**Computational redesign of a minibinder against a bacterial nucleotidyltransferase domain**

The target is a polymerase beta nucleotidyltransferase domain-containing protein from Candidatus Roizmanbacteria, possibly one domain of a longer chain. The binder is an 89-residue helical minibinder. Every verdict on binding below derives from a computed interface score, and the structures are modelled too; nothing was measured.

Target sequence: MFDFLKIKSINSYFTHEPVAVVYLFGSQATGKIHPKSDYDFGVVFLENINKKDRFNKRLEYMGFLGKIVGNDNVEVIDLNQSPVFLQYSAIAPRKDIYIKEEKDRIAFEHRTLSNYFDRFYYLRRHTTNSLATTAREGLAI

Starting binder sequence: HLLDFDFGDLSRLDDDEVQRVFLVLLDYYVAVRRKGGDDSEALQAIYDAFRALMDYISAMDSDDAEEAARELEEAVREAQRAVREFLAQ

Predicted structure:
Amino acid sequence: MFDFLKIKSINSYFTHEPVAVVYLFGSQATGKIHPKSDYDFGVVFLENINKKDRFNKRLEYMGFLGKIVGNDNVEVIDLNQSPVFLQYSAIAPRKDIYIKEEKDRIAFEHRTLSNYFDRFYYLRRHTTNSLATTAREGLAI
Amino acid sequence: HLLDFDFGDLSRLDDDEVQRVFLVLLDYYVAVRRKGGDDSEALQAIYDAFRALMDYISAMDSDDAEEAARELEEAVREAQRAVREFLAQ
Repeated sequence: MFDFLKIKSINSYFTHEPVAVVYLFGSQATGKIHPKSDYDFGVVFLENINKKDRFNKRLEYMGFLGKIVGNDNVEVIDLNQSPVFLQYSAIAPRKDIYIKEEKDRIAFEHRTLSNYFDRFYYLRRHTTNSLATTAREGLAI
Repeated sequence: HLLDFDFGDLSRLDDDEVQRVFLVLLDYYVAVRRKGGDDSEALQAIYDAFRALMDYISAMDSDDAEEAARELEEAVREAQRAVREFLAQ
């Protein structure tokens, strides 16, 4: 993980940002081959920041986190707009980089697990019936 | 009362039983997280049980359902055991 000075810098930076949680994921699940491996950071924004501002903040965070990890192979992912499967991959085997308040982390993870289960369950239990209905009715357009 | 949930006979689960198991595991997850269970045996056991539940859902209409149900039962009971130990600290 990051040394004490980097952790302090991360906490000082994100304390003032409209961010509930920052995760590090992806490369942690496959193991680290060398220090210049890509870094995938998942960011959960507070609800009061719109899509345009989240995009701009992503760019700022790429710059900051690039300085922290010491290279330009940093990706910052907006988890608020990510598909549920990507949201799930960000919370299962990952590293917590920043947590503003535990209640917001728990709320995001509770919602993500619930949505992932519902999507997985629906696809598994209804895909055959849905495909049959779609084929029978056809798509006019 | 969370830890007193009786999973019952897990040899074959219907759709309602699958959802009930998921909701219990989700309650375990929240309880462990509220206690700061990062990297805990309990948290890992809960993840293993979620995975086993997803595997069961995938297998429940196939010849593999009985084996998937046995694996689910083992994972769910281990999660319950590990959560009890974690929360008792």

In the starting model, two binder helices lay against helical parts of the target. From the first helix, the binder's Phe22, Leu26 and Val30 packed along a greasy strip formed by the target's Phe117, Ser114, Leu113, His110 and Ile106. From the second, Phe50, Leu53, Met54 and Ile57 covered the target's Leu113, Tyr116, Phe117, Phe120 and Tyr121. Charged pairs framed this core: the binder's Asp15 and Asp61 faced the target's Arg125, Arg33 faced Glu109, and Asp38 faced Arg105. The binder's Tyr47 sat at the edge, near the target's Ile91, Ala92 and Arg94.

1. The first candidate carried p.Phe22Thr. Phe22, in the binder's first helix, packed on the target's Ser114 and Phe117. Toward the target, this candidate was predicted to be a much weaker binder than the parent sequence, which stayed in place. The model settled on no reliable pose, so there were no new contacts to read. Threonine is small and lacks an aromatic ring, which probably left the greasy strip poorly covered.

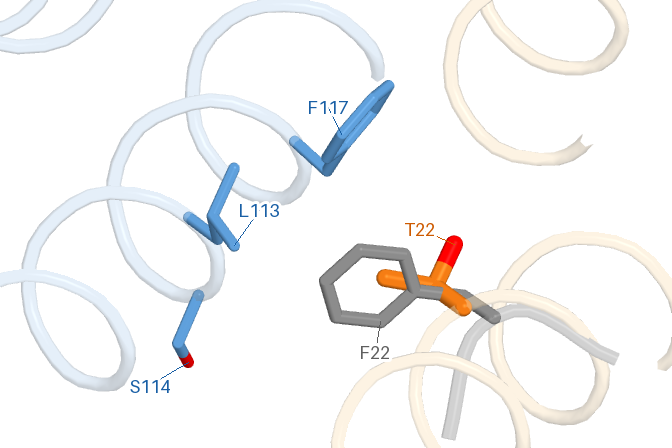
Close-up of p.Phe22Thr, with the old side chain in gray, the new one in orange and the target's Leu113, Ser114 and Phe117 in blue. These views use one predicted model apiece and draw its polar contacts as dashes; the text counts only contacts that most of the models share.

2. Next came p.Ile57Phe, in the second helix. Ile57 lay among the target's Phe117, Phe120, Tyr121 and Arg124. As a result of the substitution, predicted affinity decreased sharply, and the parent sequence was kept. Again the pose was too uncertain to interpret. Phenylalanine is bulkier than isoleucine, so a plausible reason is that this already crowded spot had no room for it.

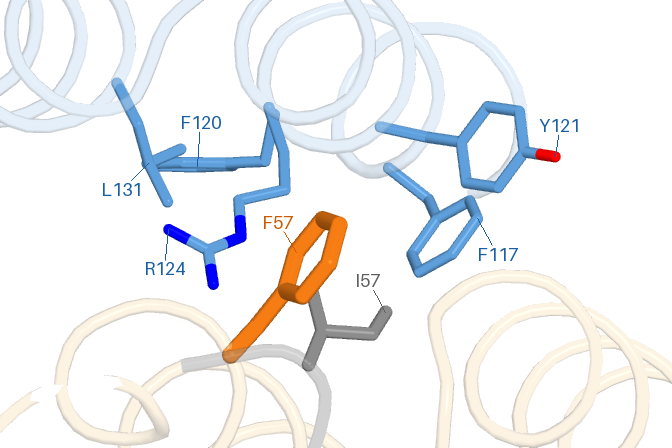
Close-up of p.Ile57Phe beside the target's Phe117, Phe120, Tyr121, Arg124 and Leu131.

3. The third candidate combined p.Leu26Asn + p.Met54Trp. Leu26 packed on the target's His110 and Leu113, while Met54 packed on Tyr116, Phe117 and Phe120. Per the model, binding moved sharply downward relative to the parent sequence, which was retained. No dependable pose emerged. Placing polar asparagine against a greasy surface is a likely cost, but the larger tryptophan may have contributed, and the pair cannot be separated.

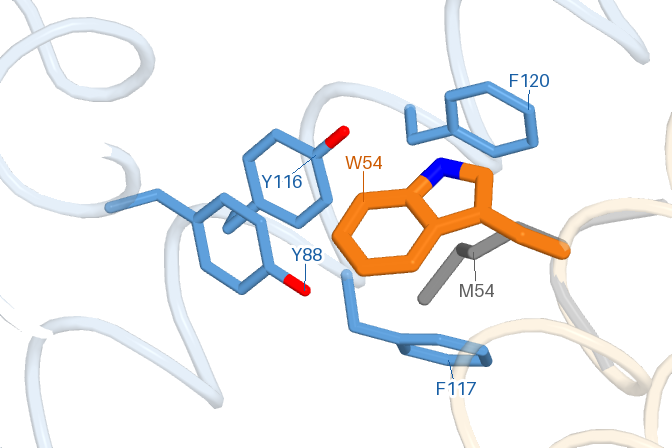
Close-up of p.Met54Trp, the variant laid onto the parent's pose, with the target's Tyr88, Tyr116, Phe117 and Phe120.

4. This candidate paired p.Asp15Glu + p.Ser58His. Asp15 contacted the target's Tyr121, including a hydrogen bond, and formed a salt bridge with Arg125; Ser58 made only marginal contact with Phe120 and Arg124. Predicted affinity following the two substitutions turned out far lower, and the parent sequence stood. Glu15 kept Tyr121 but lost the Arg125 salt bridge, while His58 gained a hydrogen bond to Arg124. Val30 and Arg33 also lost packing on the target's His110 and Ile106, respectively. The lost charge pairing may matter, though neither substitution was tested alone.

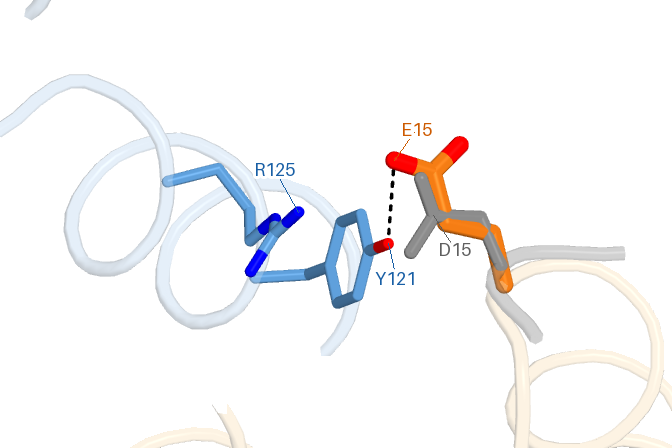
Close-up of p.Asp15Glu near the target's Tyr121 and Arg125.

5. Here p.Gln19Phe + p.Phe22Leu changed two neighbors in the first helix. Gln19 just brushed the target's Phe117, and Phe22 packed on Ser114 and Phe117. The modelled interaction between the target and this candidate suffered plainly, so the parent sequence remained. Phe19 packed on the target's Tyr121, but Leu22 retained only Phe117. Loss of the aromatic ring at position 22 may outweigh the added one at 19, though the pair leaves this open.

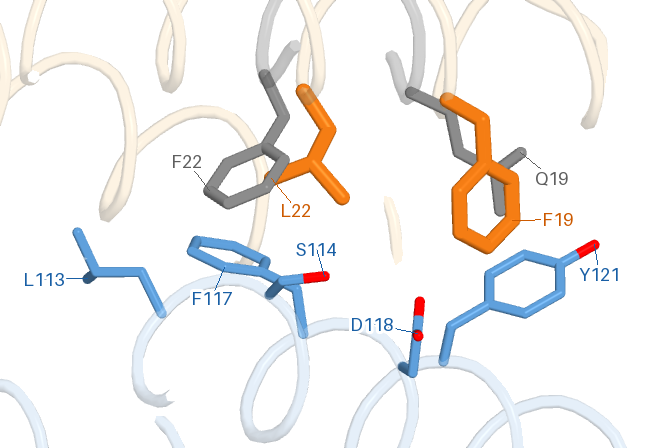
Close-up of p.Gln19Phe + p.Phe22Leu with the target's Leu113, Ser114, Phe117, Asp118 and Tyr121.

6. The next candidate carried p.Tyr47Trp, in the second helix. Tyr47 packed on the target's Ala92 and hydrogen-bonded to Arg94 and to the backbone of Ile91. Toward the target, this candidate was predicted to be the stronger binder, and it became the new parent sequence. Trp47 gave up those hydrogen bonds but packed on the target's Tyr88, Ile91, Ala92 and Leu113. The larger aromatic surface probably suits this mostly greasy patch better.

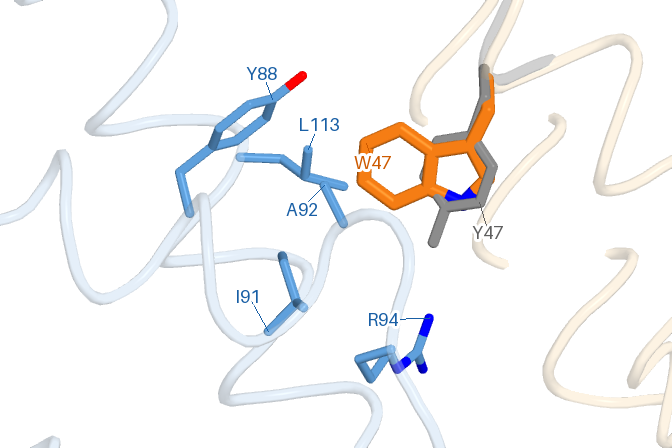
Close-up of p.Tyr47Trp among the target's Tyr88, Ile91, Ala92, Arg94 and Leu113.

7. p.Phe50Tyr altered a second-helix residue that packed on the target's Leu113. As a result, predicted affinity decreased, and the parent sequence, now with Trp47, was kept. Tyr50 still packed on Leu113, so the contacts do not explain the drop. One possibility is that the added hydroxyl was poorly accommodated in greasy surroundings.

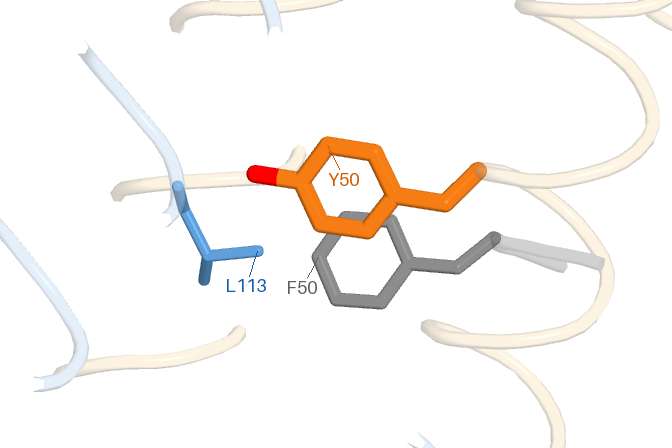
Close-up of p.Phe50Tyr beside the target's Leu113.

8. p.Phe22His returned to the first helix, where Phe22 now packed on the target's Leu113, Ser114 and Phe117. Per the model, binding relative to the parent sequence moved neither up nor down, and the parent was retained. His22 kept only the packing on Phe117. Histidine is smaller and more polar than phenylalanine but still aromatic, which may be why the change was tolerated.

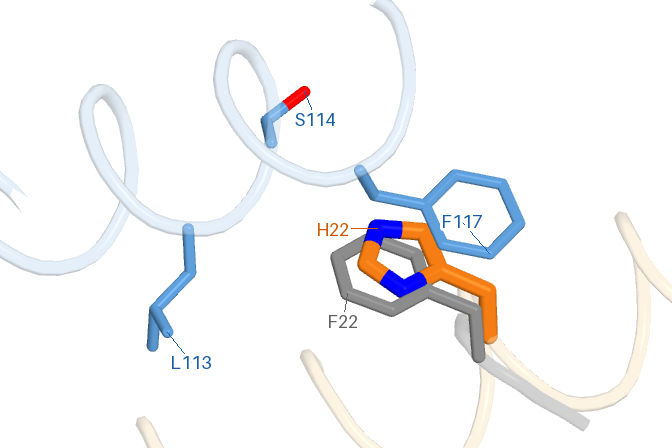
Close-up of p.Phe22His with the target's Leu113, Ser114 and Phe117.

9. p.Asp38Phe changed a loop residue that formed a salt bridge with the target's Arg105 while lying close to the like-charged Asp96. Predicted affinity following the substitution turned out lower, and the parent sequence stood. Phe38 packed on the target's Ile99. The binder's Arg33 gained a salt bridge with Asp96 and a backbone hydrogen bond to Arg105, but lost packing on Ile106. These gains apparently did not make up for the lost negative charge opposite Arg105.

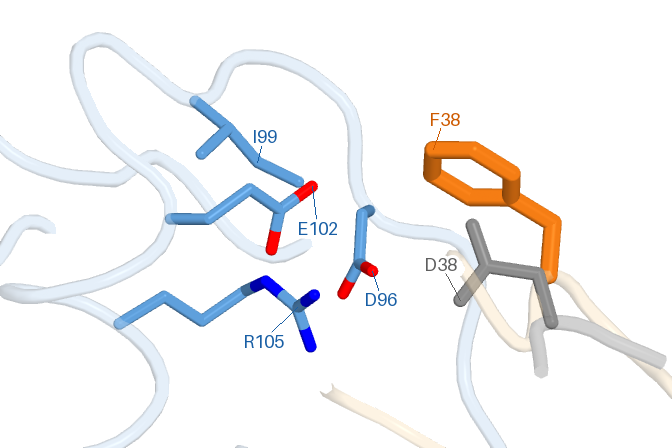
Close-up of p.Asp38Phe near the target's Asp96, Ile99, Glu102 and Arg105.

10. This candidate joined p.Arg34Ile + p.Leu53Ile, one in each helix. Arg34 packed on the target's Ile106, and Leu53 on Phe117. The modelled interaction between the target and this candidate was essentially unaffected, so the parent sequence was not replaced. Both isoleucines made only slight contact with those same residues. The likely reading is that neither original side chain contributed much, although offsetting effects remain possible.

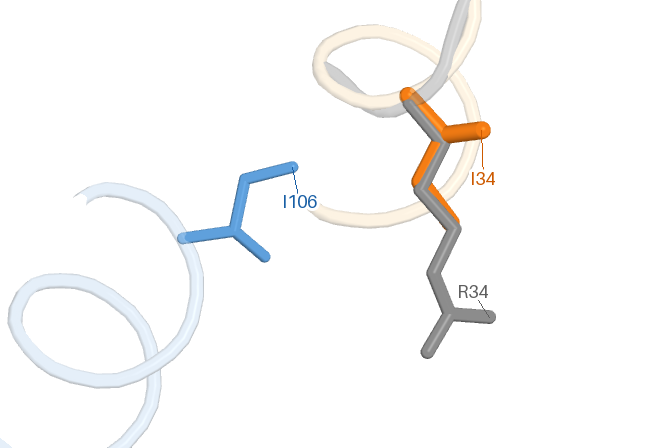
Close-up of p.Arg34Ile beside the target's Ile106.

11. p.Phe22Gln + p.Val30Leu altered two first-helix positions. Phe22 packed on the target's Leu113, Ser114 and Phe117, and Val30 on Ile106 and His110. Toward the target, the candidate was predicted to be a much weaker binder, and the parent sequence remained. Gln22 packed on Phe117 and hydrogen-bonded to Asp118, while Leu30 touched its old partners only lightly. Leu26 gained packing on Ser114, and Arg33 lost its packing on Arg105. Loss of the aromatic ring at 22 and poorer packing at 30 are both plausible causes.

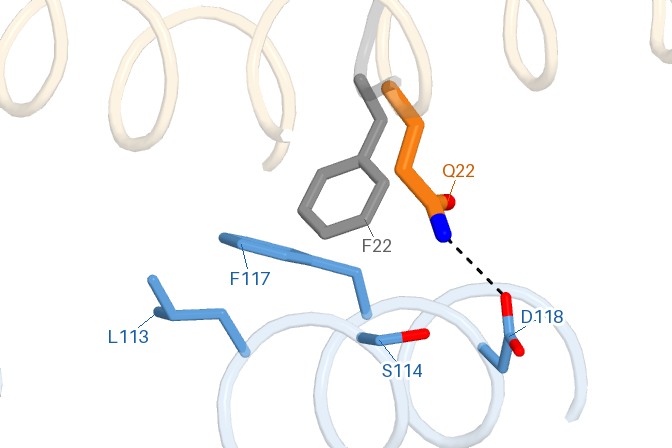
Close-up of p.Phe22Gln with the target's Leu113, Ser114, Phe117 and Asp118.

12. p.Trp47Lys + p.Met60Gln changed two second-helix residues. Trp47 covered the target's Tyr88, Ile91, Ala92 and Leu113; Met60 packed on Arg125. As a result, predicted affinity decreased sharply, and the parent sequence was kept. Lys47 made only faint contact with Ala92, and Gln60 with Arg124. Packing by Phe22 and Phe50 on Leu113, and by Arg33 on Arg105, also disappeared. Replacing a broad aromatic with a charged, flexible chain is a likely contributor, but the pair hides each share.

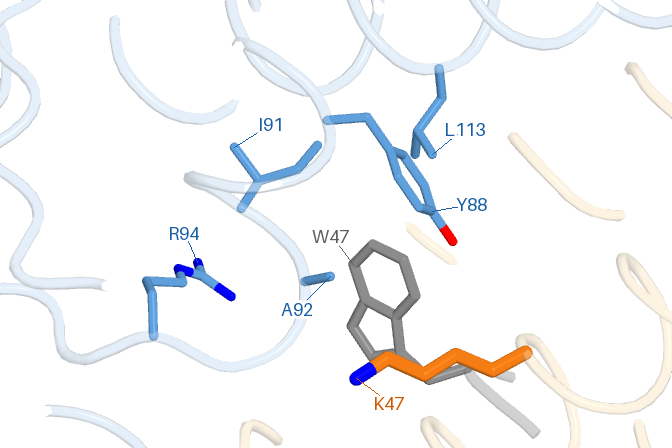
Close-up of p.Trp47Lys among the target's Tyr88, Ile91, Ala92, Arg94 and Leu113.

13. p.Met60Asp tested position 60 alone, where Met60 packed on the target's Arg125. Per the model, binding relative to the parent sequence moved neither up nor down, and the parent stayed. Asp60 found no lasting partner on the target, and neighboring Asp61 lost its salt bridge with Arg125. This edge of the interface probably contributes little.

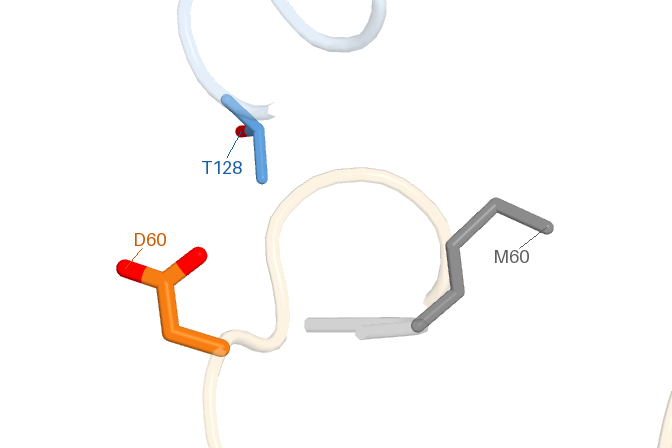
Close-up of p.Met60Asp, the old binder laid onto the new pose, with the target's Thr128.

14. p.Val30Trp + p.Trp47Val placed a large residue in the first helix and a small one in the second. Val30 packed on the target's Ile106 and His110, and Trp47 on Tyr88, Ile91, Ala92 and Leu113. Predicted affinity following both substitutions turned out far lower, and the parent sequence stood. The pose could not be trusted. Too much bulk at 30, too little at 47, or both would fit.

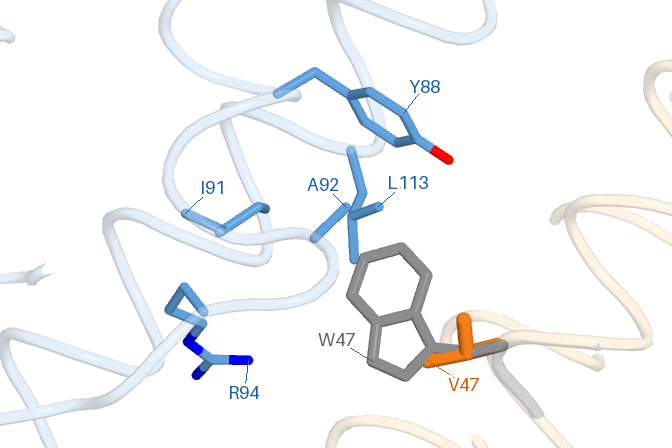
Close-up of p.Trp47Val, the variant laid onto the parent's pose, with the target's Tyr88, Ile91, Ala92, Arg94 and Leu113.

15. p.Arg20Glu reversed a charge in the first helix at a residue with no lasting contact to the target. The modelled interaction between the target and this candidate was essentially unaffected, and the parent sequence was retained. Glu20 made no lasting contact either, which fits a position away from the interface.

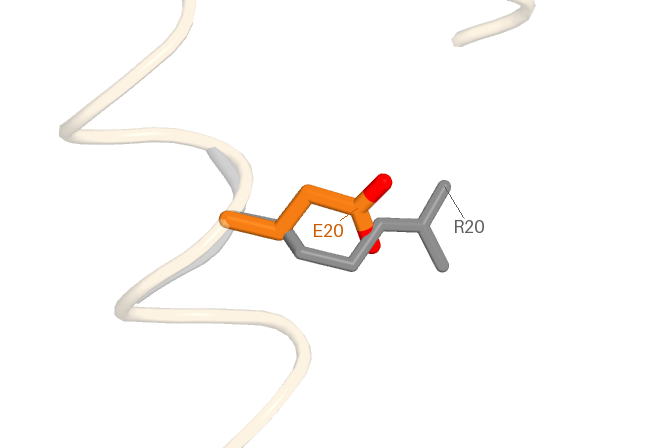
Close-up of p.Arg20Glu, with no target residue near enough to be drawn.

16. p.Gln44Asp + p.Met54Phe changed two second-helix residues. Gln44 had no stable partner on the target, while Met54 packed on Tyr116, Phe117 and Phe120. Toward the target, the candidate was predicted to be the stronger binder, and both substitutions passed into the new parent sequence. Asp44 formed a salt bridge with the target's Arg94, Phe54 added Tyr88 to its earlier partners, and Trp47 also packed on Arg94. Charge pairing and aromatic packing may each have helped, in unknown proportion.

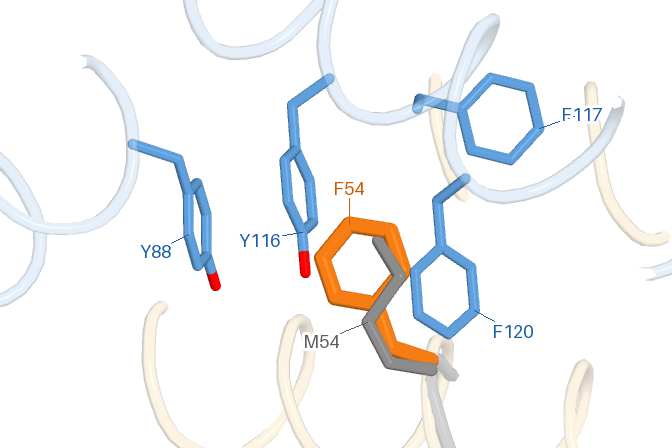
Close-up of p.Met54Phe with the target's Tyr88, Tyr116, Phe117 and Phe120.

17. p.Tyr29Arg + p.Ser58Asp followed. Tyr29 packed on the target's Glu109 and Leu113 and hydrogen-bonded to Glu109; the backbone of Ser58 hydrogen-bonded to Arg124. As a result, predicted affinity decreased sharply, and the parent sequence remained. Arg29 formed a salt bridge with Glu109 and still packed on Leu113, while Asp58 packed on Phe120 and Arg124 and formed a salt bridge with the latter. However, Val30 lost His110, and Trp47 lost Arg94 and Leu113. New charge pairs apparently did not compensate for the disturbed packing.

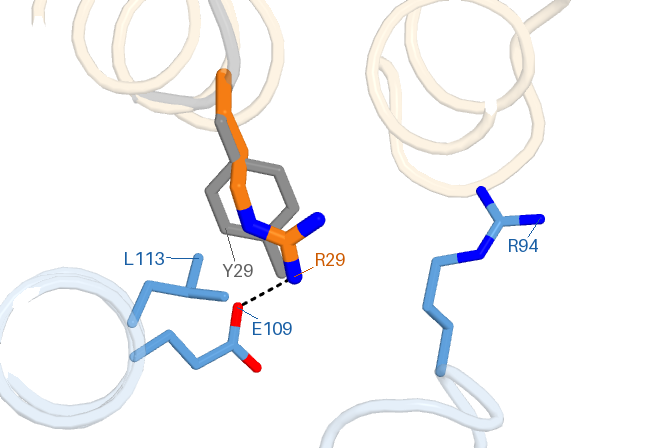
Close-up of p.Tyr29Arg near the target's Arg94, Glu109 and Leu113.

18. The last candidate combined p.Tyr29Arg + p.Leu43Trp. Tyr29 had the contacts just described, and Leu43 packed on the target's Arg94. Per the model, binding moved sharply downward relative to the parent sequence, which was kept. Arg29 again paired with Glu109 and packed on Leu113, but sat near the like-charged Arg94. Trp43 touched Arg94 and Glu109 only lightly. Arg33 gained a salt bridge with Asp96, while Val30 lost His110 and Trp47 lost Arg94. Loss of the aromatic ring at 29 is a plausible shared cause with the previous candidate.

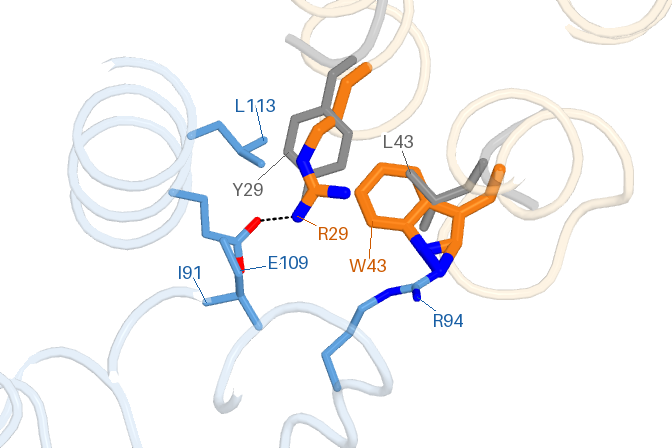
Close-up of p.Tyr29Arg + p.Leu43Trp with the target's Ile91, Arg94, Glu109 and Leu113.

The best design overall was the parent sequence from candidate 16, carrying p.Tyr47Trp + p.Gln44Asp + p.Met54Phe. Its predicted binding was far stronger than that of the starting design.

Final binder sequence: HLLDFDFGDLSRLDDDEVQRVFLVLLDYYVAVRRKGGDDSEALDAIWDAFRALFDYISAMDSDDAEEAARELEEAVREAQRAVREFLAQ

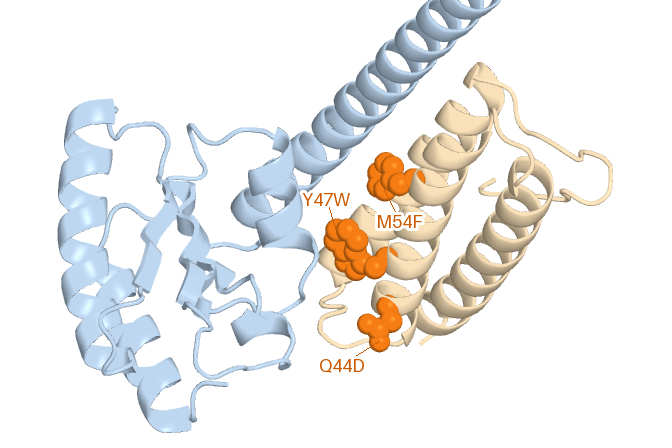
The whole final complex, with the target in pale blue, the binder in pale orange and the side chains that differ from the start as orange spheres.

**What this target wants from a binder**

The predictions favor a greasy, largely aromatic core with charges at its rim. The clearest single gain was tryptophan at binder position 47, over the target's Tyr88, Ile91, Ala92 and Leu113; lysine and valine there both accompanied large losses, though each had a partner substitution. Position 22 favors an aromatic: histidine was tolerated, threonine was not, and leucine and glutamine fared poorly in pairs. Phenylalanine is preferred to tyrosine at 50, and isoleucine to phenylalanine at 57.

At 54, phenylalanine appeared in a stronger pair and tryptophan in a much weaker one, so the residue's own effect is unsettled. Tyrosine is the safer choice at 29, since arginine accompanied large losses with two different partners. Leucine at 26 and valine at 30 are sensible to keep, on less certain evidence.

Around the rim, an acid at 38 suits the target's Arg105, and one at 44 may suit Arg94. Keeping aspartate at 15 is prudent but not proven. Positions 20 and 60 tolerated an acid, and 34 and 53 together tolerated isoleucine, so these offer freedom for other design goals. Above all, the predictions advise against trading well-packed core residues for polar or charged ones, even when a new hydrogen bond or salt bridge appears in return.